Replacements in an antibody Fv against a cyanobacterial DUF1830 protein

An arginine set between a proline and a glycine in a loop was the most distinctive residue of the site on the target, a DUF1830 domain-containing protein from Cyanobacteriota. The binder was an antibody Fv with a heavy chain (HC) and a light chain (LC). Every structure and every effect on binding described here came from computation, and none from experiment.

Target sequence: MDLELSYKRYQLDIPRGIWQEFFAQLTDEHRGRLITVKQLDQELGDFNVLCQKPLFSITYDQPDHSNDLMVTVNRFLGTREAVYAHRIVSPQAVSIVTDEDGAIQSCTITDEDYAQTVISFQFQRLSPPGGF

Starting design: VH: QVQLQQSGAELVKPGASVKLSCKASGYTFTGGNMQWVKQRPGQGLEWIGEIDTGNGRTNYNQKFKGKATLTVDTSSSTAYMQLSSLTSEDSAVYYCANLLHAPTYWGQGTTLTVSS VL: DVVMTQTPLSLPVSLGDQASISCRSSQSPSRFKLLFLFHWYLQKPGQSPKLLIYKASDRASGVPDRFSGSGSGTDFTLKISRVEAEDLGVYFCSQYFLSIWTFGGGTKLEIK

Computed backbone of the complex, before any changes:
């Protein structure tokens, strides 16, 4: 039983002009962290695209190229090879949810058809590794 | 090469409105944000607001809500700022800029003079 | 609202002097660092501002290594190790935090 867990969360919109740098930094900080990718579709409903896979990269390629986001995962924690990529074409909005300390919990990408891709980051307890 | 080419100087009467333009070239216009900045003679810079050039969403400095209206025309790669209910306090040089890019890019500025 | 306090407002120097310009923000970005940018600009008379330092410490292309930026949190410093005539003008800091740009009041670097 947790005595003093905080559940206050903040939702923040990420301006388009920094998406490339934002996702590069997010990737560097969270590579290997387990993520779940859910698609929210008006016609098909909600479904998981990826469930609890180690993050390899999230990259945004600007409009003078492909204008897409790519979420790439490894098969298993600790492997170095990407085994799956989820592509989001023509993203229109990016928002994140953080806890009160600014740690990311989820990232939502809305495309031009208003479908949403939600990347959920596995909860990490803030205890020292190995008890240190 | 990125360029932000602003419209020419404006001389207007108090109470009028003016629409300033900023034509972008040398990059994909819809891939970023455009900021607008005010500089009164001999003074510092004030951020007015920004517009997402891909979806038209705006974010304003509270001081300029009701004064400034930002729009874009993606077909001409042009951003606009309309200033309403002009007073002498609105006399300034106005810049469009891409401040979230590294390096940043600034237009050459448009001088607005509000005089009776 | 965030206030950016830039000091000094005027900085008279002799050529070859070291110059130091400070900006202090009234608000720390401590919990949302991914959404924080800090830049320095130089504006020469009749010109638009030009980027000197981005992300607090990175020199823009073509900026000499006599320019250096440092700082974090609320306190940021621009230093010029040996002032040259081309360095004269007005220096501005800027902060981007939580979708808001805030500029410092400017520092005029001028000859004694």
């Amino acid at each position: 039983m947790d005595l003093e867990l905080s559940y206050k969360r903040y939702q923040l919109d990420i301006p388009r002009g920094i998406w490339q740098e934002f996702f590069a930094q997010l990737t560097d900080e969270h590579r290997g962290r387990l993520i779940t990718v859910k698609q929210l579709d008006q016609e098909l409903g909600d479904f998981n695209v990826l469930c609890q896979k180690p993050l390899f990269s999230i990259t945004y390629d600007q409009p003078d190229h492909s204008n897409d986001l790519m979420v790439t995962v490894n098969r298993f924690l600790g492997t170095r090879e990407a085994v799956y990529a989820h592509r989001i074409v023509s993203p229109q909005a990016v928002s994140i949810v953080t806890d009160e300390d600014g740690a990311i919990q989820s990232c939502t990408i809305t495309d031009e058809d208003y479908a949403q891709t939600v990347i959920s980051f596995q909860f990490q307890r803030l205890s020292p590794p190995g008890g240190f | 090469q990125v360029q932000l080419q602003q419209s020419g100087a404006e001389l207007v009467k108090p109470g009028a409105s003016v629409k300033l333009s900023c034509k972008a070239s040398g990059y994909t216009f819809t891939g970023g944000n455009m900021q607008w900045v005010k500089q009164r003679p001999g003074q510092g810079l004030e951020w007015i607001g920004e517009i997402d050039t891909g979806n038209g969403r705006t974010n304003y400095n509270q001081k300029f809500k009701g004064k400034a209206t930002l729009t874009v025309d993606t077909s001409s790669s042009t951003a606009y700022m309309q200033l309403s209910s002009l007073t002498s306090e609105d006399s300034a040089v106005y810049y469009c800029a891409n401040l979230l890019h590294a390096p940043t890019y600034w237009g050459q500025g448009t001088t607005l003079t509000v005089s009776s | 609202d965030v206030v950016m306090t830039q000091t000094p407002l005027s900085l008279p120097v002799s050529l070859g002097d070291q110059a130091s310009i400070s900006c202090r923000s009234s608000q720390s970005p401590s919990r949302f660092k991914l959404l924080f940018l800090f830049h320095w600009y130089l504006q020469k008379p009749g010109q638009s501002p030009k980027l000197l330092i981005y992300k607090a410490s990175d020199r823009a292309s073509g900026v000499p290594d006599r320019f250096s930026g440092s700082g974090s949190g609320t306190d940021f410093t621009l230093k010029i190790s040996r002032v040259e005539a081309e360095d004269l003008g007005v220096y501005f800091c800027s902060q981007y935090f939580l979708s808001i740009w805030t500029f410092g009041g400017g520092t005029k670097l001028e000859i004694k």

Numbering ran sequentially along each chain, without an antibody numbering scheme. At the start, HC Asp52 formed a salt bridge with that arginine, target Arg16, while the LC CDR1 loop lay against a hydrophobic patch around target Leu12, Ile14 and Phe22. Each candidate was made from and compared with the best design so far, called the reference.

The first candidate carried HC Gly31Ser in CDR1, where the glycine grazed target Arg16 and Pro63. It ranked about level with the reference and was not kept. The serine rested on Pro63, and LC Arg31 gained contact with target Asp101, apparently to little effect.

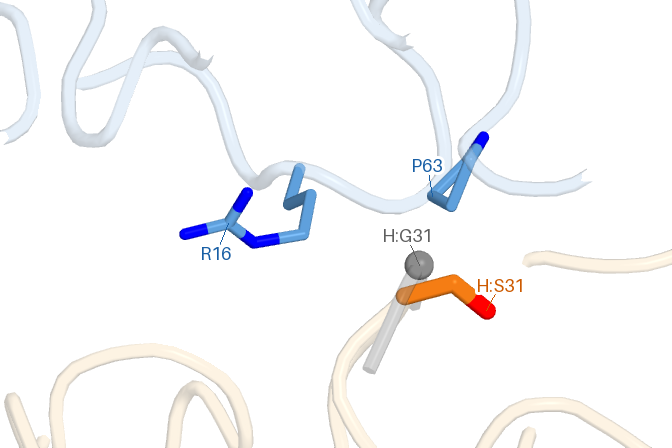
HC Gly31Ser near target Arg16 and Pro63, with the old residue in gray, the new one in orange and the target's residues in blue. These views use one predicted model apiece and draw its polar contacts as dashes; the text follows the consensus of the predictions, so the two can differ.

LC Leu37Gly removed a CDR1 side chain that only brushed target Ile18. This candidate was predicted to bind far more weakly. It could not be placed reliably on the target, so its contacts were unknown. The leucine may have supported the shape of its loop, which a flexible glycine would do poorly.

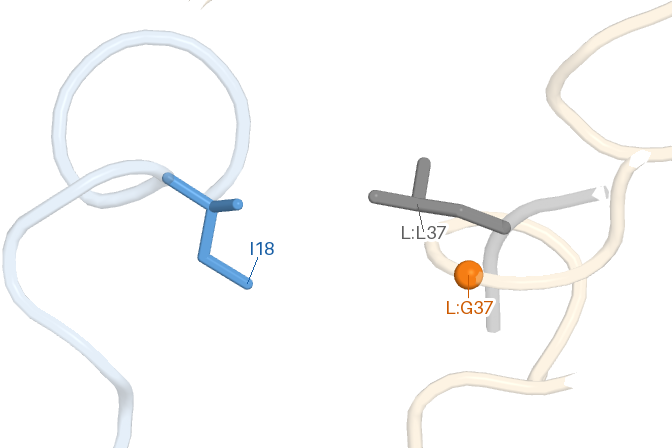
LC Leu37Gly beside target Ile18.

Next came HC Thr28Val in CDR1, with HC Asp52Gly and Gly54Asn in CDR2. Thr28 had skimmed target Pro63 and Asp64, Asp52 had held target Arg16, and Gly54 had lightly touched the same arginine. The candidate ranked far worse and gave no dependable model of the complex. Losing the salt bridge was a plausible cause, although the three replacements were not separated.

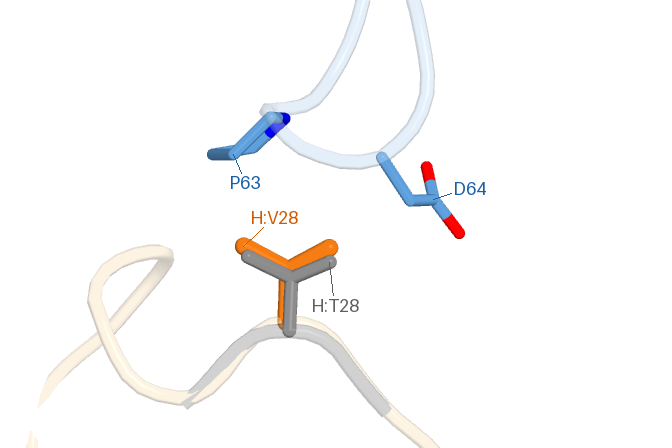
HC Thr28Val, overlaid on the reference pose, near target Pro63 and Asp64.

Another candidate combined HC Gly32Leu, HC Leu100Ser and LC Phe32Leu. The CDR1 glycine had grazed target Arg16 and Gly17, the CDR3 leucine had covered target Pro15, Gly17 and Ile18, and the CDR1 phenylalanine had lain against target Tyr10, Leu12 and Gly102. The set was predicted to diminish binding greatly, and its placement was uncertain. Either crowding near the arginine loop or the loss of hydrophobic surface could have contributed.

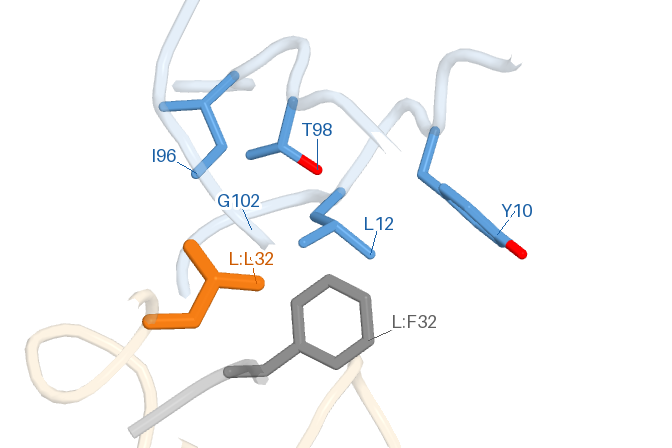
LC Phe32Leu among target Tyr10, Leu12, Ile96, Thr98 and Gly102.

LC Ser30Lys changed a CDR1 residue that had no consistent contact with the target. Predicted binding was essentially unchanged, and the reference stood. The lysine also stayed clear of the target, which probably explained the tolerance, although neighboring LC Arg31 now met target Asp101.

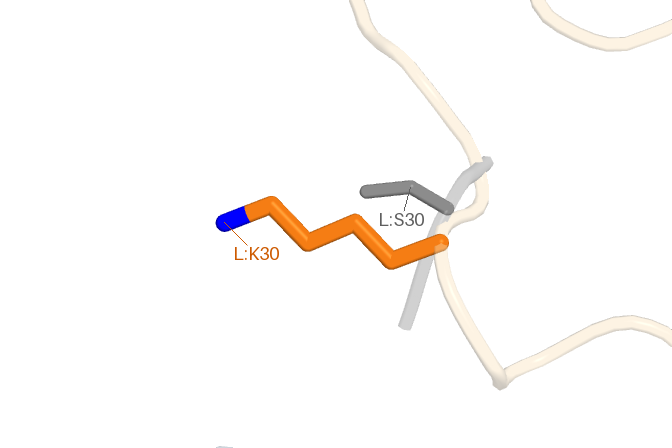
LC Ser30Lys, with no target residue near enough to draw.

HC Gly31Leu returned to the glycine at the edge of target Arg16 and Pro63. It was predicted to bind far worse, and no reliable pose emerged. Since serine had fitted here, the larger, branched leucine probably exceeded the available room.

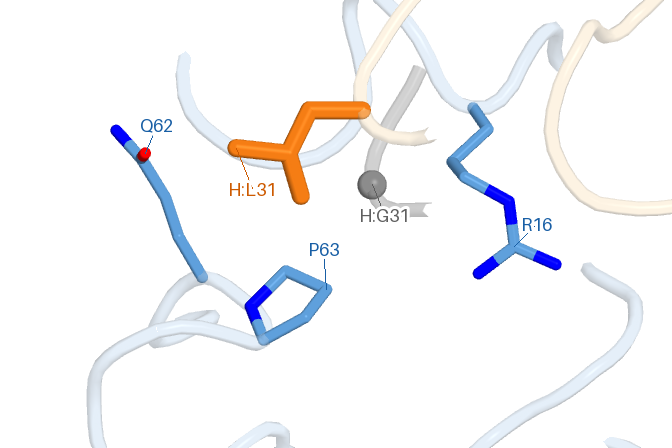
HC Gly31Leu near target Arg16, Gln62 and Pro63.

HC Asn33Tyr, LC Phe32Ile and LC Leu34His then altered both CDR1 loops. The asparagine had hydrogen-bonded to the backbone of target Arg16 and Gly17, the phenylalanine had covered the area around target Leu12, and the leucine had leaned on the target helix at Phe22 and Gln25. This candidate ranked far worse, with no trustworthy contacts to inspect. Tyrosine cannot reproduce the geometry of a short amide, and histidine is more polar than leucine, but no single cause could be assigned.

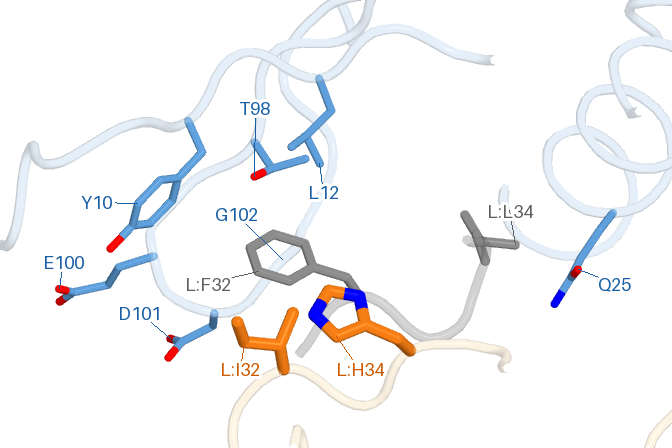
LC Leu34His and Phe32Ile, overlaid on the reference pose, with target residues including Tyr10, Leu12 and Gln25.

LC Leu98Phe enlarged a CDR3 residue that just reached target Leu12. It ranked about the same and was set aside. The ring made fuller contact with Leu12, suggesting that this spot accepted either hydrophobic side chain without rewarding extra size.

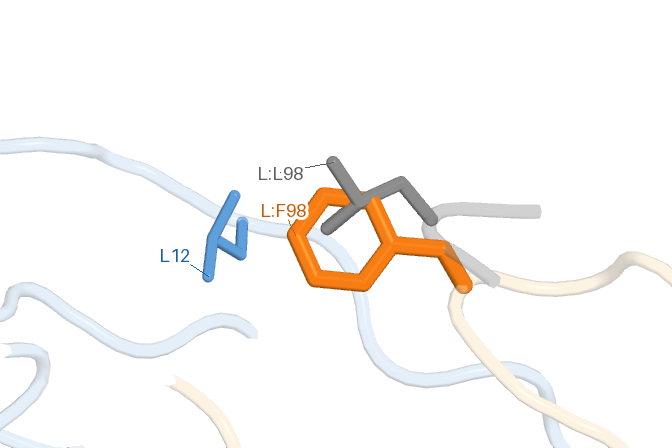
LC Leu98Phe beside target Leu12.

HC Gly31Trp was tried with HC Asn55Arg in CDR2 and LC Ser99Arg in CDR3. The glycine had bordered target Arg16 and Pro63, the asparagine had hydrogen-bonded to the backbone of target Gln92, and the serine had brushed target Asp13. The candidate was predicted to bind much more weakly and could not be positioned with confidence. A clash from tryptophan would fit the leucine result at HC position 31, though either arginine might also have hurt.

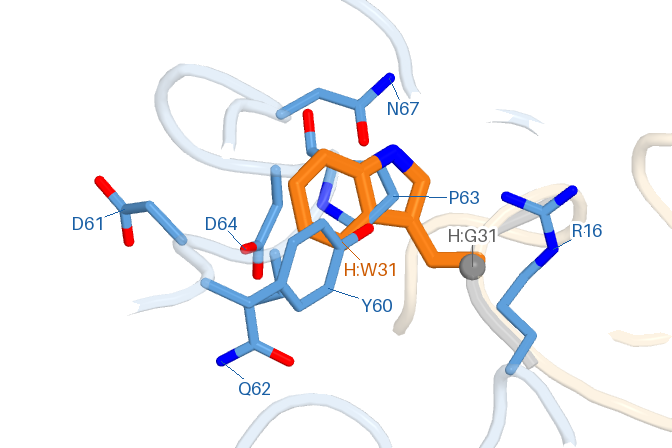
HC Gly31Trp, overlaid on the reference pose, with target residues including Arg16, Gln62 and Pro63.

HC Ala102Ser in CDR3 accompanied LC Leu34Gly and Leu35Val in CDR1. The alanine had no stable partner, whereas Leu34 had met target Phe22 and Gln25, and Leu35 had met target Leu12 and Ile14. The combination ranked worse, and its pose was unresolved. Shortening both leucines probably left the hydrophobic patch less well covered.

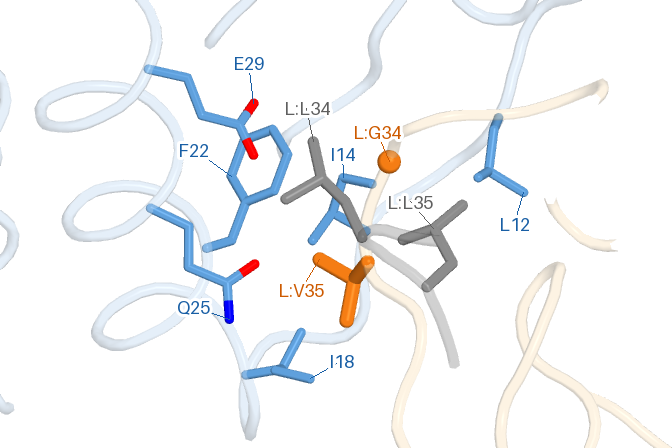
LC Leu35Val and Leu34Gly with target residues including Leu12, Ile14, Phe22 and Gln25.

HC Gly32Leu appeared again, now with HC Leu100Ala and LC Tyr96Glu. The glycine and leucine had flanked the target's arginine loop, and the CDR3 tyrosine had rested on target Pro15. These replacements were predicted to diminish binding sharply and left no credible pose. Aromatic rings suit proline better than carboxylates do, but the HC changes could equally have been responsible.

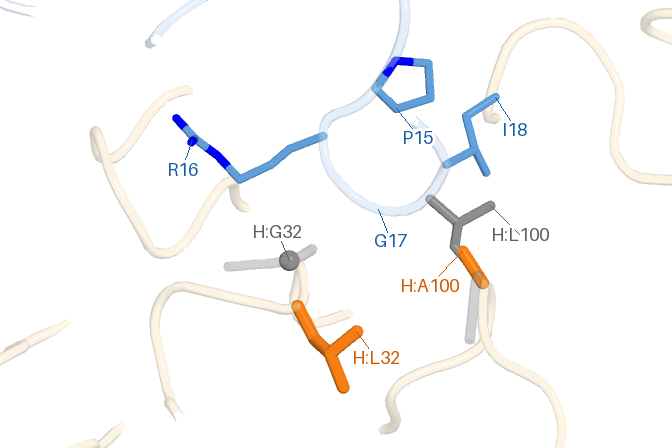
HC Leu100Ala and Gly32Leu, overlaid on the reference pose, along target Pro15, Arg16, Gly17 and Ile18.

HC Arg57Lys exchanged one positive side chain for another in CDR2, where the arginine had made only glancing contact with target Ala93. It was predicted to bind more tightly and became the reference. The lysine formed a salt bridge with target Asp13. As the charge was unchanged, the gain probably came from placing it better.

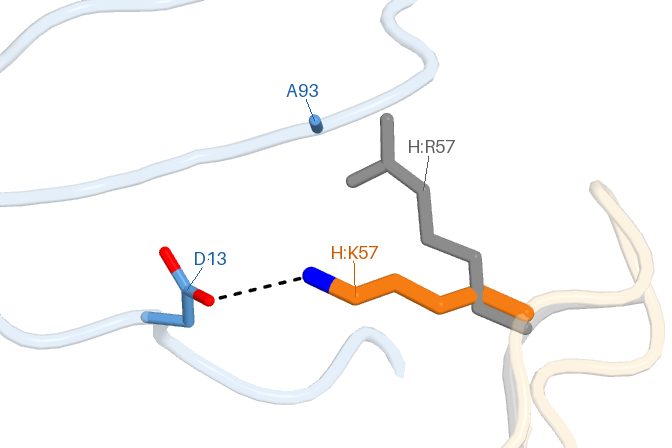
HC Arg57Lys with target Asp13 and Ala93.

HC Gly31Ser was then repeated on the new reference, whose glycine still grazed target Arg16 and Pro63. This time it ranked worse and was dropped. The serine again lay on Pro63, so the contacts did not explain the difference.

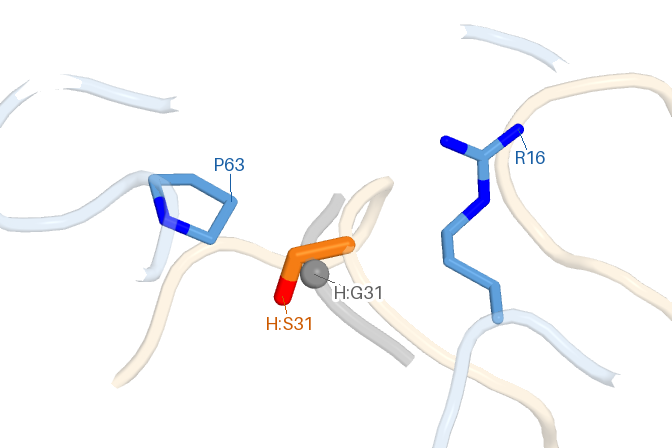
HC Gly31Ser beside target Arg16 and Pro63.

LC Phe38Pro replaced a CDR1 residue with no lasting target contact. The candidate was predicted to bind far worse, and its complex was uncertain. Proline restricts the backbone and lacks an amide hydrogen, so this change, along with the loss of the ring, may have disturbed the antibody's own structure.

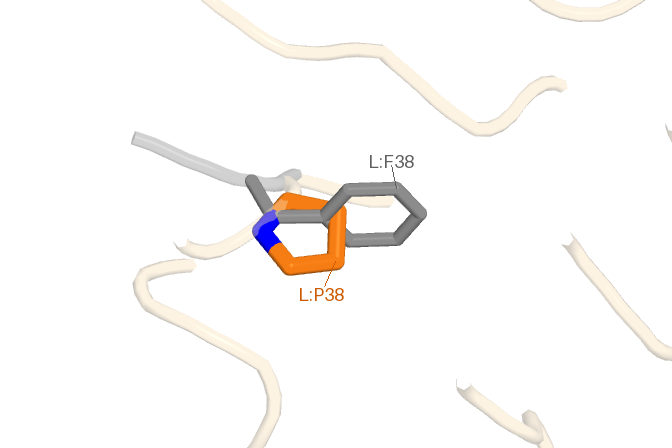
LC Phe38Pro, overlaid on the reference pose, with no target residue in drawing range.

A further candidate joined HC Gly31Ser, HC Pro103Lys in CDR3 and LC Ser30Lys. Of the old residues, only the glycine had reached the target, lightly, at Arg16 and Pro63. The set was predicted to boost binding greatly and became the reference. Ser31 rested on target Pro63, while neither lysine found a regular partner. Elsewhere, HC Asn33 gained contact with target Pro15, HC Leu99 settled against target Gly17 and Ile18, and LC Arg31 lost its hydrogen bond to the backbone of target Glu100. Removing the proline may have let HC CDR3 fit the target loop more closely. The other two replacements had not helped singly, but Pro103Lys was never tried alone, so the credit belonged to the combination.

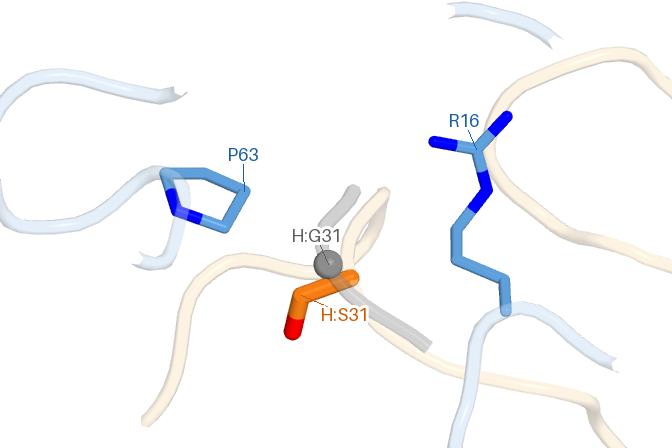
HC Gly31Ser, one of this candidate's replacements, near target Arg16 and Pro63.

LC Leu37Asn put a polar side chain in place of the leucine bordering target Ile18. It ranked far worse. The asparagine made no persistent target contact, and LC Arg31 came away from target Gly102. Together with the glycine result, this suggested that the loop depended on hydrophobic bulk here.

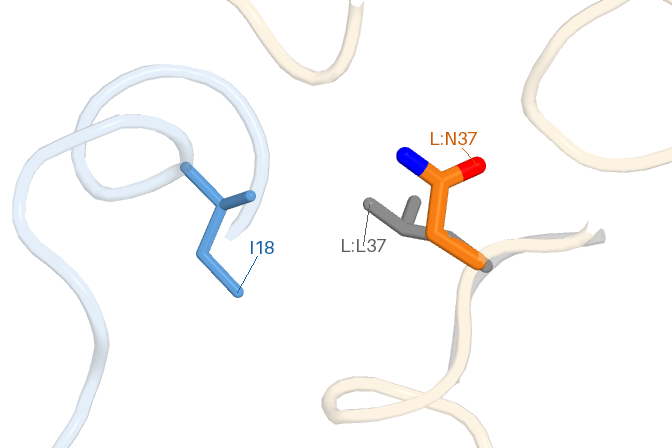
LC Leu37Asn beside target Ile18.

LC Ser99Tyr enlarged the CDR3 serine that skimmed target Asp13 and Pro15. Predicted binding stayed about the same, and the replacement was not kept. The tyrosine lay against both residues and hydrogen-bonded to the backbone of target Ile14, while LC Arg31 and Phe32 engaged target Tyr10. HC Asn33 lost its contact with target Pro15, which may have offset part of the benefit.

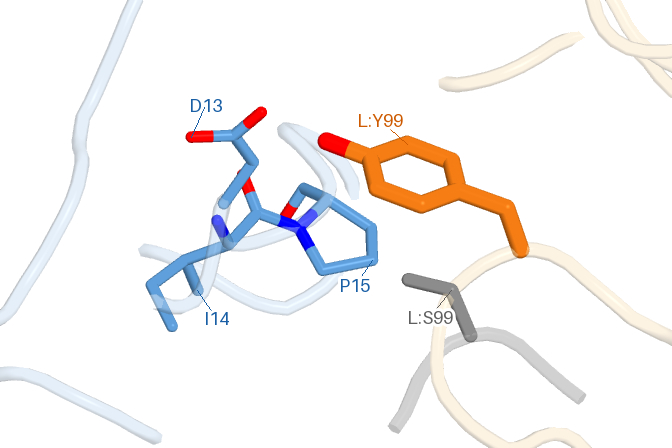
LC Ser99Tyr with target Asp13, Ile14 and Pro15.

The best design overall carried HC Gly31Ser, HC Arg57Lys, HC Pro103Lys and LC Ser30Lys. It ranked far better than the start, and its interface was modelled with confidence.

Final design: VH: QVQLQQSGAELVKPGASVKLSCKASGYTFTSGNMQWVKQRPGQGLEWIGEIDTGNGKTNYNQKFKGKATLTVDTSSSTAYMQLSSLTSEDSAVYYCANLLHAKTYWGQGTTLTVSS VL: DVVMTQTPLSLPVSLGDQASISCRSSQSPKRFKLLFLFHWYLQKPGQSPKLLIYKASDRASGVPDRFSGSGSGTDFTLKISRVEAEDLGVYFCSQYFLSIWTFGGGTKLEIK

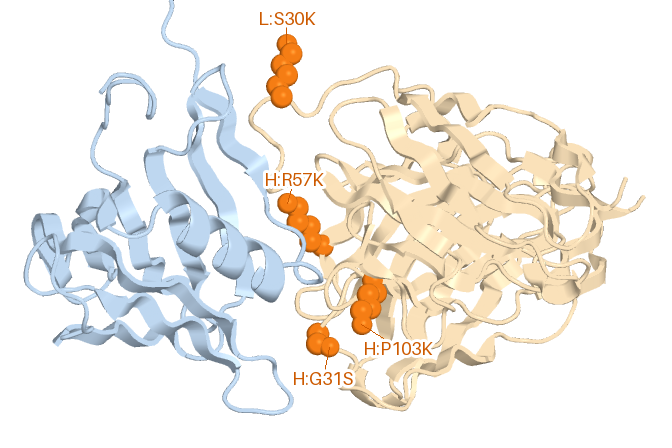
The final complex, with the target in pale blue, the binder in pale orange and the side chains that differ from the start as orange spheres.

The predictions favored a binder that closely held the target loop from Pro15 to Ile18. That meant an acid at HC position 52 for target Arg16, a short amide at HC 33 for the loop backbone, a leucine at HC 99 against target Gly17 and Ile18, and an aromatic ring at LC 96 on target Pro15. The backbones of HC His101 and Ala102 also hydrogen-bonded to target Gly17. Beside the loop, the favored design had lysine at HC 57 for target Asp13, asparagine at HC 55 for the backbone of target Gln92, and large hydrophobic residues at LC 32, 34 and 35 over target Leu12, Ile14 and Phe22. Of these preferences, only the lysine was isolated by a single replacement.

The predictions disfavored bulk at HC 31, glycine or asparagine at LC 37, proline at LC 38, and combinations that enlarged HC Gly32 while shrinking HC Leu100. Residues with little direct contact could therefore still matter greatly, whereas added aromatic contact at LC 98 or 99 brought no clear predicted gain.